User: I'm looking at the cobalamin adenosyltransferase-like domain-containing protein from Chloroflexota. The surface in question is a run of loop leading into a helix, plus a second loop and helix beside it. An 80-residue minibinder covers it, and I want to know which substitutions are predicted to improve that binder. Here are the two chains.

Target: MSLYQPEDKPRGSEGYQALHGWMAPPASSLSSAPLLELNAWLGIARAPAHSARVQAVLRVLQMDLQRMIEQSDASPTWDLATFVTERVRWLEQTRETMEHERRSRGSPELPGDTVTGAILDLLSVMTWRMQHGLHQEEAQADPAIQEYLERLPALLFTLARYEEDQADPYR

Starting binder: SDKKLAELEKFGAESPENLAEFIAYLKKNIPANEEMLERYEARLEKDPGSKRIQKNVKMLKKRIKALKKALKKALKRAAS

The predicted pose of the binder on its target:
């Protein structure tokens, strides 16, 4: 289906859709909007990140979210449960590895030592709230998505602390 | 969930190649859901009053039962 006709001037929703196709929520569900928002914020955190490793991990998180958002566009037999089981293992391993490597311990008194770290701290809270909201709506999220989101805040916390270490070598 | 399984059963009925693919999906999907159920059950032991976890455990048990029934049916069809 084509939403754009080159001879016509863009009008209202047609022009918007042609220019914002990658940003528009999937037509399938309003419940995808929280995942899309989280994905966008991860990009905002990734762009100014000092640590290349933090950037790489954030990019992988964004890809995971995108796959969960687009699950209906995969092959007919793409398997959300198998995907998330593998990704949950990856989340736990990555958190453990980077937690072992960080220099600072505990949490800072306040968010804000780095831009990326502050955004990651925000996203930890937002993910927790979003998970609660997904369960309050009439269409509860798949248990696989819930499990992924439950493990995400701990990794985001570790990434924030790791970023802060990397941004200030004298910490 | 039930709708996706019904669609995949129709997909499997279209050809022997599609049936084999559906069987492969079931053989991977069932253990993945069983593993997830085990993780949710462990969490329920730590927080027995959680309505959310209780609901997810119930949903996963129902899903696994349906998937296993579908696998049995698909394997019988593949043998005939």
């Amino acid at each position: 289906m084509s939403l754009y006709q080159p001879e016509d001037k863009p009008r209202g929703s047609e022009g918007y859709q042609a220019l914002h196709g990658w940003m528009a929520p999937p037509a399938s569900s309003l419940s995808s909007a929280p995942l899309l928002e989280l994905n966008a914020w991860l990009g905002i955190a990734r762009a100014p990140a000092h640590s290349a490793r933090v950037q790489a991990v954030l990019r992988v998180l964004q890809m995971d979210l995108q796959r969960m958002i687009e699950q209906s566009d995969a092959s007919p037999t793409w398997d959300l449960a198998t995907f998330v089981t593998e990704r949950v293992r990856w989340l736990e391993q990555t958190r453990e590895t980077m937690e072992h490597e960080r220099r600072s311990r505990g949490s800072p008194e306040l968010p804000g030592d780095t831009v990326t770290g502050a955004i990651l701290d925000l996203l930890s809270v937002m993910t927790w709230r979003m998970q609660h909201g997904l369960h309050q709506e009439e269409a509860q999220a798949d248990p696989a998505i819930q499990e992924y989101l439950e493990r995400l805040p701990a990794l985001l916390f570790t990434l924030a602390r790791y970023e802060e270490d990397q941004a200030d070598p004298y910490r | 969930s039930d709708k996706k399984l019904a669609e995949l059963e129709k997909f499997g009925a279209e050809s022997p190649e599609n049936l084999a693919e559906f069987i492969a999906y079931l053989k991977k999907n069932i253990p993945a859901n069983e593993e997830m159920l085990e993780r949710y059950e462990a969490r329920l032991e730590k927080d027995p009053g959680s309505k959310r976890i209780q609901k997810n455990v119930k949903m996963l048990k129902k899903r696994i039962k349906a998937l296993k029934k579908a696998l049995k049916k698909a394997l019988k069809r593949a043998a005939s």

Expert: Everything here about structure or binding is inferred by computation; none of it has been observed in an experiment. On the target, the first loop runs through Pro76, Thr77, Trp78 and Asp79 into a helix with Ala81, Thr82, Thr85, Arg89 and Glu92. The second stretch offers Asp142 and Pro143, then a helix with Ala144, Gln146, Glu147 and Glu150. The patch is therefore part greasy, part acidic, with one basic spot at Arg89. The binder is three helices, and its helix 2 lies at the centre of the modelled contact.

User: Take the starting binder as the parent sequence. The first candidate is N33H+M36L+M59F+R77K. Asn33 only grazes target Ala81, Met36 covers Ala81, Pro143 and Ala144, Met59 sits against Pro143, and Arg77 has no steady contact. Is the candidate predicted to bind less well than the parent?

Expert: No, it is predicted to bind far better, so all four substitutions carry forward into a new parent sequence. His33 now rests properly on Ala81, Leu36 contacts Thr85, Ala144 and Glu147, and Phe59 stays on Pro143. Lys77 still touches nothing steadily. Fuller cover of Ala81 by the larger His33 may contribute, but the four changes came together and can't be credited separately.

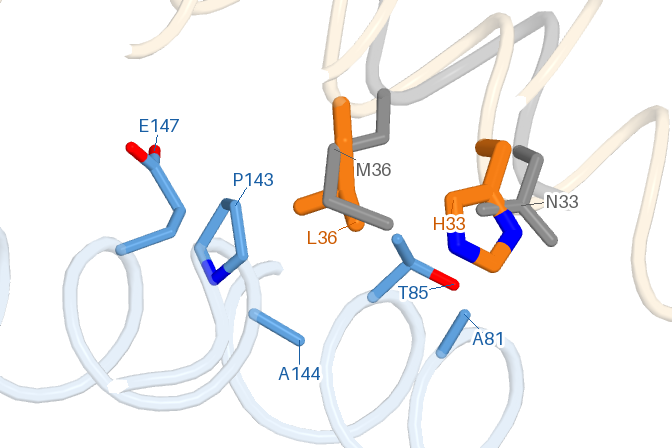
Binder substitutions M36L and N33H near target Ala81, Thr85, Pro143, Ala144 and Glu147, with old side chains gray, new ones orange and target residues blue. The close-ups each come from a single predicted structure, whose polar contacts are dashed; the text goes by what most predictions agree on, which may be fewer bonds.

User: Next is A32L+R39Q, both on helix 2. Ala32 nestles against target Ala81 and Thr82. Arg39 forms salt bridges with Glu92 and Glu147, though it also lies near the like-charged Arg89. Does this candidate retain, exceed or fall short of the parent's predicted binding?

Expert: It falls far short of it, by prediction, and the parent stays as it was. The model doesn't settle on a reliable pose, so new contacts can't be read. Glutamine carries no charge to pair with the two glutamates, a likely cost, though the bulkier Leu32 could also be at fault.

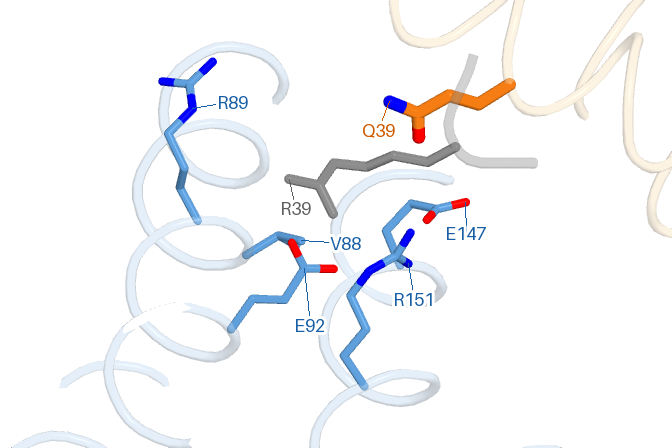
Binder substitution R39Q beside target Val88, Arg89, Glu92, Glu147 and Arg151.

User: What is R39K+Y40K+F59V+R63Q likely to do to binding? Besides Arg39 and its two glutamates, this alters Tyr40, which lies on target Pro143 and hydrogen-bonds to the backbone of Pro143 and Glu147. It also alters Phe59, on Pro143, and Arg63, which has a salt bridge with Asp142.

Expert: It likely diminishes it greatly, according to the predictions, so the parent is unchanged. Again there is no dependable pose to inspect. Lys39 keeps the positive charge, so lost charge at 39 can't be the whole story here. Losing two aromatic rings near Pro143 is a plausible part of it.

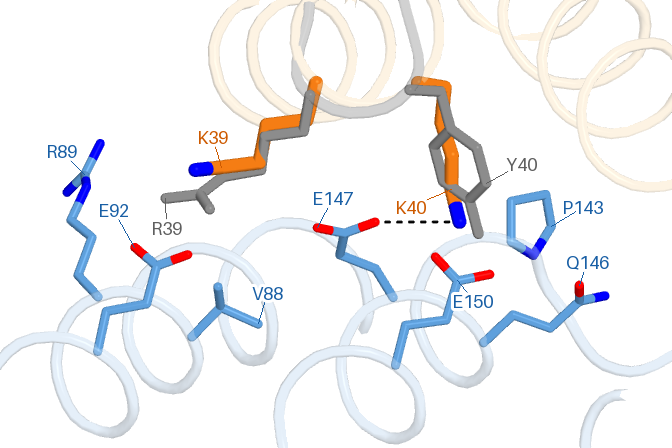
Binder substitutions R39K and Y40K near target Val88, Arg89, Glu92, Pro143, Gln146, Glu147 and Glu150.

User: Is E35N+R39F predicted to disrupt the binder's association with the target? Glu35 lies against target Thr85 and has a salt bridge with Arg89; Arg39 holds Glu92 and Glu147.

Expert: Yes, association is predicted to be badly disrupted, and the parent is kept. Asn35 just grazes Thr85, and Phe39 still lies on Glu147 but has no salt bridge. Both new side chains are uncharged, so the likely loss is charge pairing at both positions, without a way to apportion it.

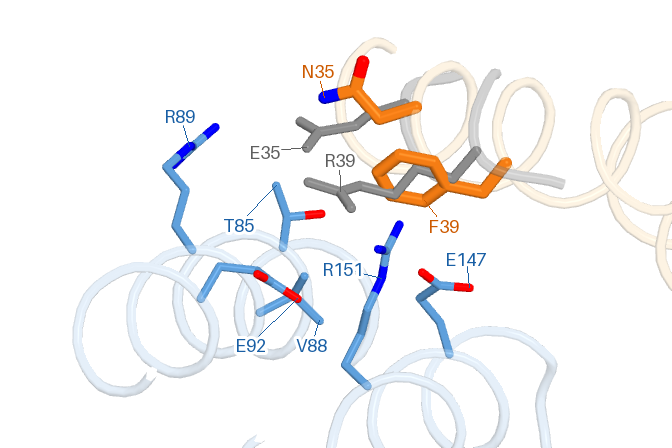
Binder substitutions R39F and E35N near target Thr85, Val88, Arg89, Glu92, Glu147 and Arg151.

User: Is R39H+K55N likely to hurt the interaction? Arg39 is as before, and Lys55 on helix 3 has no steady contact in the parent.

Expert: Yes, it likely hurts it, and by a wide predicted margin; the parent stands. His39 hydrogen-bonds to Glu147 and Arg151 and lies on Glu147, but the link to Glu92 is gone. Asn55 merely brushes Gln140. Histidine is shorter than arginine and often uncharged, so it probably replaces the paired salt bridges poorly.

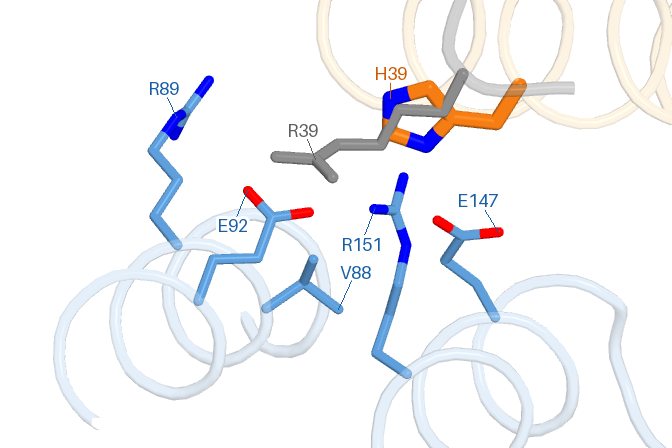
Binder substitution R39H beside target Val88, Arg89, Glu92, Glu147 and Arg151.

User: Is L36Y+Y40A predicted to be a stronger or weaker binder than the parent? Leu36 touches target Thr85, Ala144 and Glu147, and Tyr40 covers Pro143 with hydrogen bonds to the backbone there and at Glu147.

Expert: Weaker, by a large predicted margin, so neither change is kept. The pose is too uncertain to give new contacts. Alanine has neither the ring nor the hydroxyl of Tyr40, which may matter, but the bulk added at 36 is an equally open suspect.

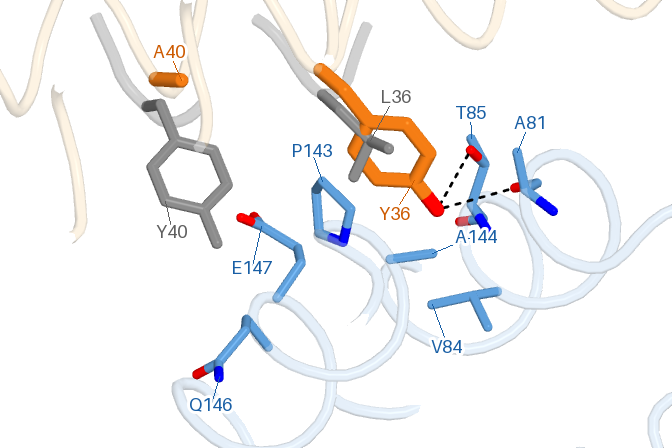
Binder substitutions L36Y and Y40A near target Ala81, Val84, Thr85, Pro143, Ala144, Gln146 and Glu147.

User: Is A32Q+Y40D+N56K+F59Y predicted to bind less well than the parent? Ala32 sits on target Ala81 and Thr82, Tyr40 and Phe59 on Pro143, and Asn56 hydrogen-bonds to Gln146.

Expert: Yes, it is predicted to bind far less well, and the parent remains in place. No trustworthy pose emerges. Asp40 would put a negative charge close to Glu147, which is likely unfavorable, but with four changes at once the blame can't be assigned.

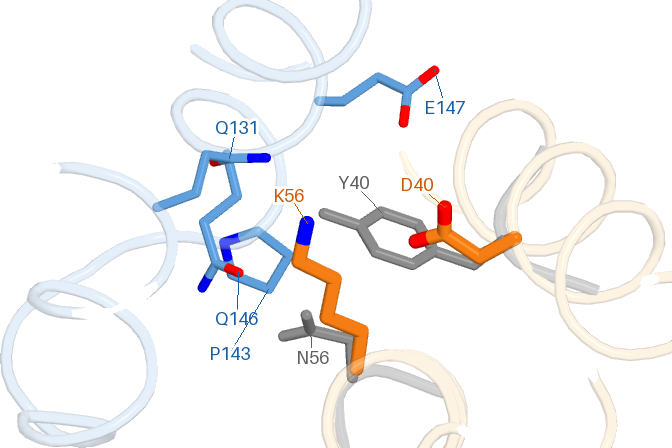
Binder substitutions Y40D and N56K near target Gln131, Pro143, Gln146 and Glu147, with the variant laid onto the earlier design's pose.

User: Determine whether K55S+L60Y retains, exceeds or falls short of the parent's predicted binding. Both are on helix 3: Lys55 has no steady contact, and Leu60 lies on target Pro143.

Expert: It is predicted to fall far short, so the parent carries on unaltered. Tyr60 stays on Pro143 and even adds a hydrogen bond to the backbone of Ala144, while Ser55 touches nothing steadily. Elsewhere, Ala32 loses Ala81 and Leu36 loses Thr85. These contacts don't fully explain so large a drop.

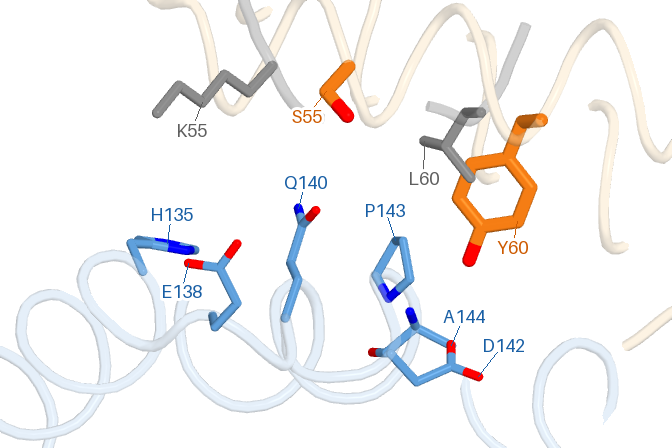
Binder substitutions L60Y and K55S near target His135, Glu138, Gln140, Asp142, Pro143 and Ala144.

User: What is L8Y+R39G likely to do to binding? Leu8, on helix 1, contacts target Pro76 and Thr77; Arg39 pairs with Glu92 and Glu147.

Expert: Likely diminish it, and strongly, by prediction; the parent is retained. Tyr8 keeps both of its neighbours, whereas Gly39 reaches nothing. Glycine has no side chain to answer the two glutamates, which is the likelier weakness, although L8Y isn't tested by itself.

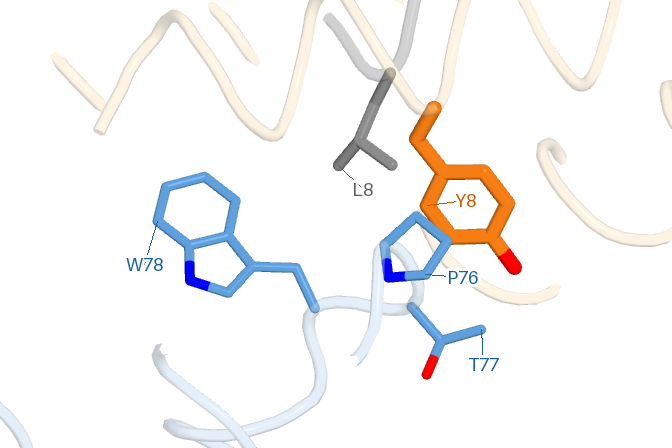
Binder substitution L8Y beside target Pro76, Thr77 and Trp78.

User: Is N29T+L36P predicted to disrupt association with the target? Asn29 lies on target Asp79 and hydrogen-bonds to it through both side chain and backbone. Leu36 covers Thr85, Ala144 and Glu147.

Expert: Yes, association is predicted to be severely disrupted, and the parent holds. Thr29 keeps a hydrogen bond to Asp79, but Pro36 only skims Thr85 and Glu147, and Arg39 loses its salt bridge with Glu92. Proline fits poorly inside a helix, so Pro36 is a reasonable suspect, not a proven one.

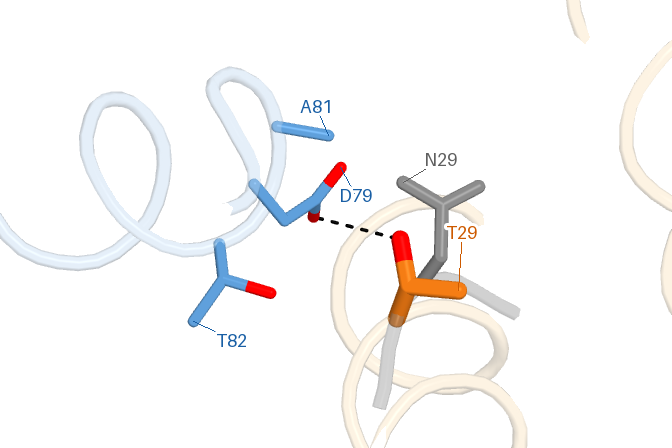
Binder substitution N29T near target Asp79, Ala81 and Thr82.

User: Is K4M+E35M likely to hurt the interaction, or help it? Lys4 hydrogen-bonds to the backbone of target Trp78, and Glu35 touches Thr85 and has a salt bridge with Arg89.

Expert: It likely hurts it, with a large predicted loss, so the parent is untouched. Met4 makes no steady contact, and Met35 barely reaches Thr85 and Arg89. Methionine is uncharged and can't replace either polar link; which loss weighs more is unknown.

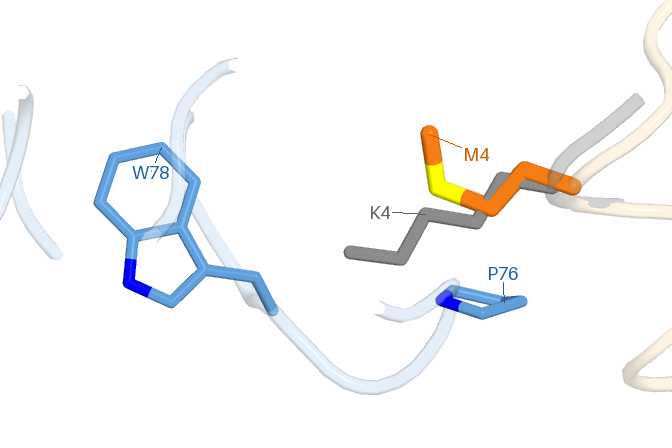
Binder substitution K4M near target Pro76 and Trp78, with the old binder laid onto the new pose.

User: Is N29Y+R39Y+K55R+F59V predicted to be stronger or weaker than the parent? Asn29 is bonded to target Asp79, Arg39 to Glu92 and Glu147, Phe59 lies on Pro143, and Lys55 is free.

Expert: Far weaker, by prediction; the parent is not replaced. Tyr29 gains Trp78 and Thr82 while still bonding to Asp79. But Tyr39 has only Glu147 and no salt bridge, Val59 hardly meets Pro143, and Arg55 just brushes Gln140. The extra contact at 29 seemingly doesn't make up for those losses.

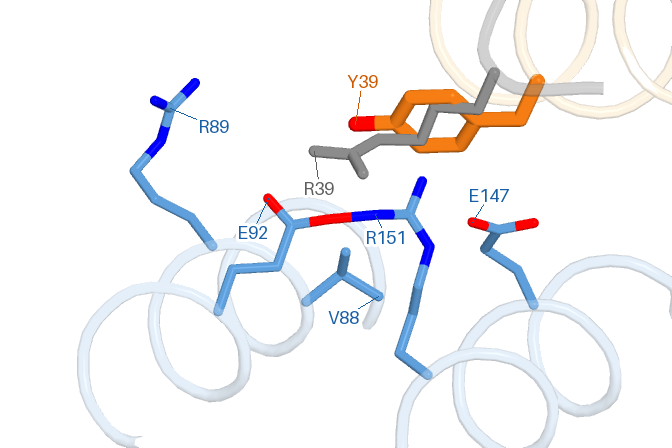
Binder substitution R39Y beside target Val88, Arg89, Glu92, Glu147 and Arg151.

User: Is A32V+N56H predicted to bind less well than the parent? Ala32 rests on target Ala81 and Thr82; Asn56 hydrogen-bonds to Gln146.

Expert: Yes, it is predicted to bind much less well, and the parent is kept. Val32 holds Ala81 and Thr82 and adds Thr85, yet His33 lets go of Ala81. His56 only grazes Ala141, Pro143 and Gln146, without the hydrogen bond. Extra bulk at 32 may crowd its surroundings, but that remains tangled with the change at 56.

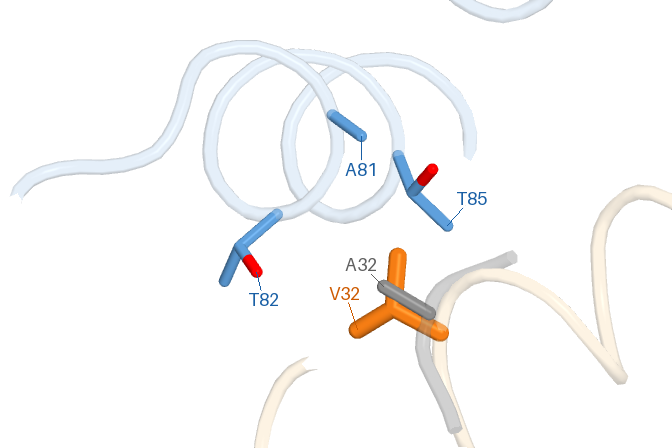
Binder substitution A32V near target Ala81, Thr82 and Thr85.

User: Determine whether L36A+R52M retains, exceeds or falls short of the parent's predicted binding. Leu36 covers target Thr85, Ala144 and Glu147, and Arg52 on helix 3 has a salt bridge with Glu150.

Expert: It falls far short, by prediction, and the parent persists. The modelled pose is not reliable enough to list contacts. Alanine is smaller than leucine and methionine lacks arginine's charge, so both changes plausibly weaken the fit.

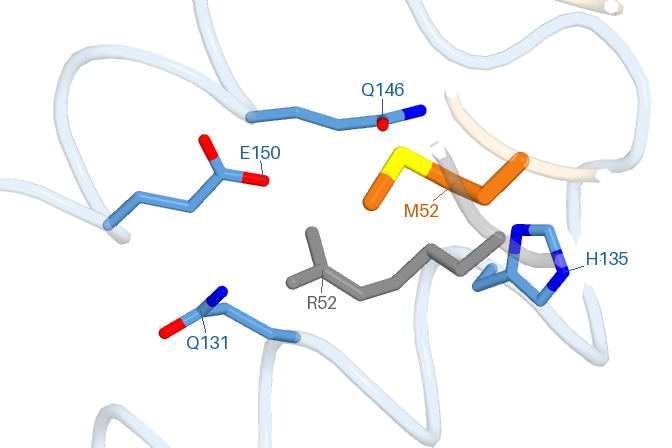
Binder substitution R52M near target Gln131, His135, Gln146 and Glu150.

User: What is N29D+Y40H likely to do to binding? Asn29 bonds to target Asp79, and Tyr40 lies on Pro143 with hydrogen bonds to the backbone of Pro143 and Glu147.

Expert: Likely diminish it, again by a wide predicted margin, leaving the parent as is. The binder shifts in its pose. Asp29 loses Asp79 and only grazes Ala81 and Thr82, while His40 keeps Pro143 but not Glu147. Two aspartates facing each other should repel, which may explain the lost contact at 29.

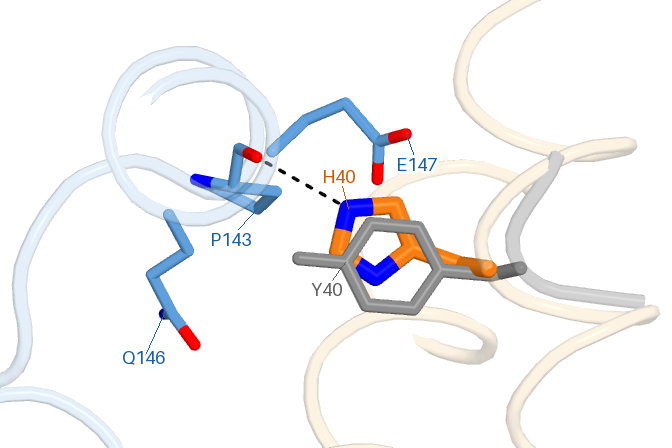
Binder substitution Y40H near target Pro143, Gln146 and Glu147.

User: Is E21R+N29S predicted to disrupt the association? Glu21 hydrogen-bonds to target Thr77, and Asn29 has its side-chain and backbone bonds to Asp79.

Expert: No, association is predicted to be promoted, by a plain margin, so both substitutions join the parent sequence. Arg21 lies on Pro76 instead of bonding to Thr77. Ser29 keeps one hydrogen bond to Asp79, and Tyr25 adds another. Phe11 gains Pro76 and Leu36 gains Ala81, though Tyr40 loses Glu147. Serine is small and polar, so it may hold Asp79 without crowding, but the pair can't be separated.

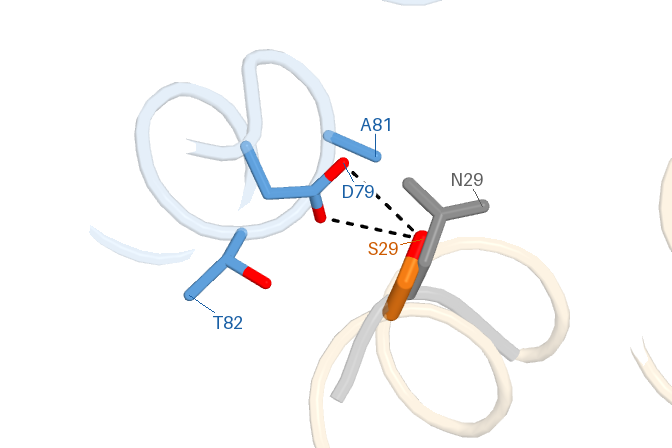
Binder substitution N29S near target Asp79, Ala81 and Thr82.

User: Which sequence is predicted to be best overall, then?

Expert: This last parent, which differs from the starting binder by E21R, N29S, N33H, M36L, M59F and R77K. It is predicted to bind far better than the start, with a confident modelled interface.

Final binder: SDKKLAELEKFGAESPENLARFIAYLKKSIPAHEELLERYEARLEKDPGSKRIQKNVKFLKKRIKALKKALKKALKKAAS

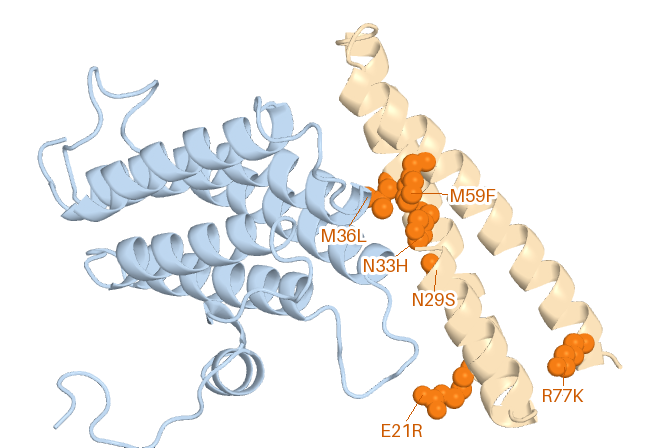
The whole final complex, with the target pale blue, the binder pale orange and the side chains that differ from the start shown as orange spheres.

User: What does this target want from a binder?

Expert: The predictions favor a charged and greasy helix 2, braced by helices 1 and 3. At 39, arginine suits target Glu92 and Glu147: Gln, Lys, Phe, His, Gly and Tyr all appear in candidates predicted to be far weaker, though always with other changes. Arg43 and Arg52 meet the acidic Glu150, and Arg63 meets Asp142. Glu35 is the exception, an acid that answers Arg89.

Pro143 seems to want Tyr40 and Phe59, with Leu60 alongside. Leucine looks best at 36, where Tyr, Pro and Ala all coincide with large predicted losses. Position 32 seems to want small alanine, since Leu, Gln and Val fare badly in company. Near Asp79, a small polar residue such as Ser29 is favored; aspartate is best avoided. Lys4, Leu8 and Phe11 hold the first loop, and Asn56 bonds to Gln146.

So the predictions favor keeping the charges matched, avoiding bulk at 32 and proline at 36, and not judging by contact count alone: some candidates predicted to be weaker gain contacts too. Because most changes were tested together, these are leanings, and single substitutions would be needed to separate them.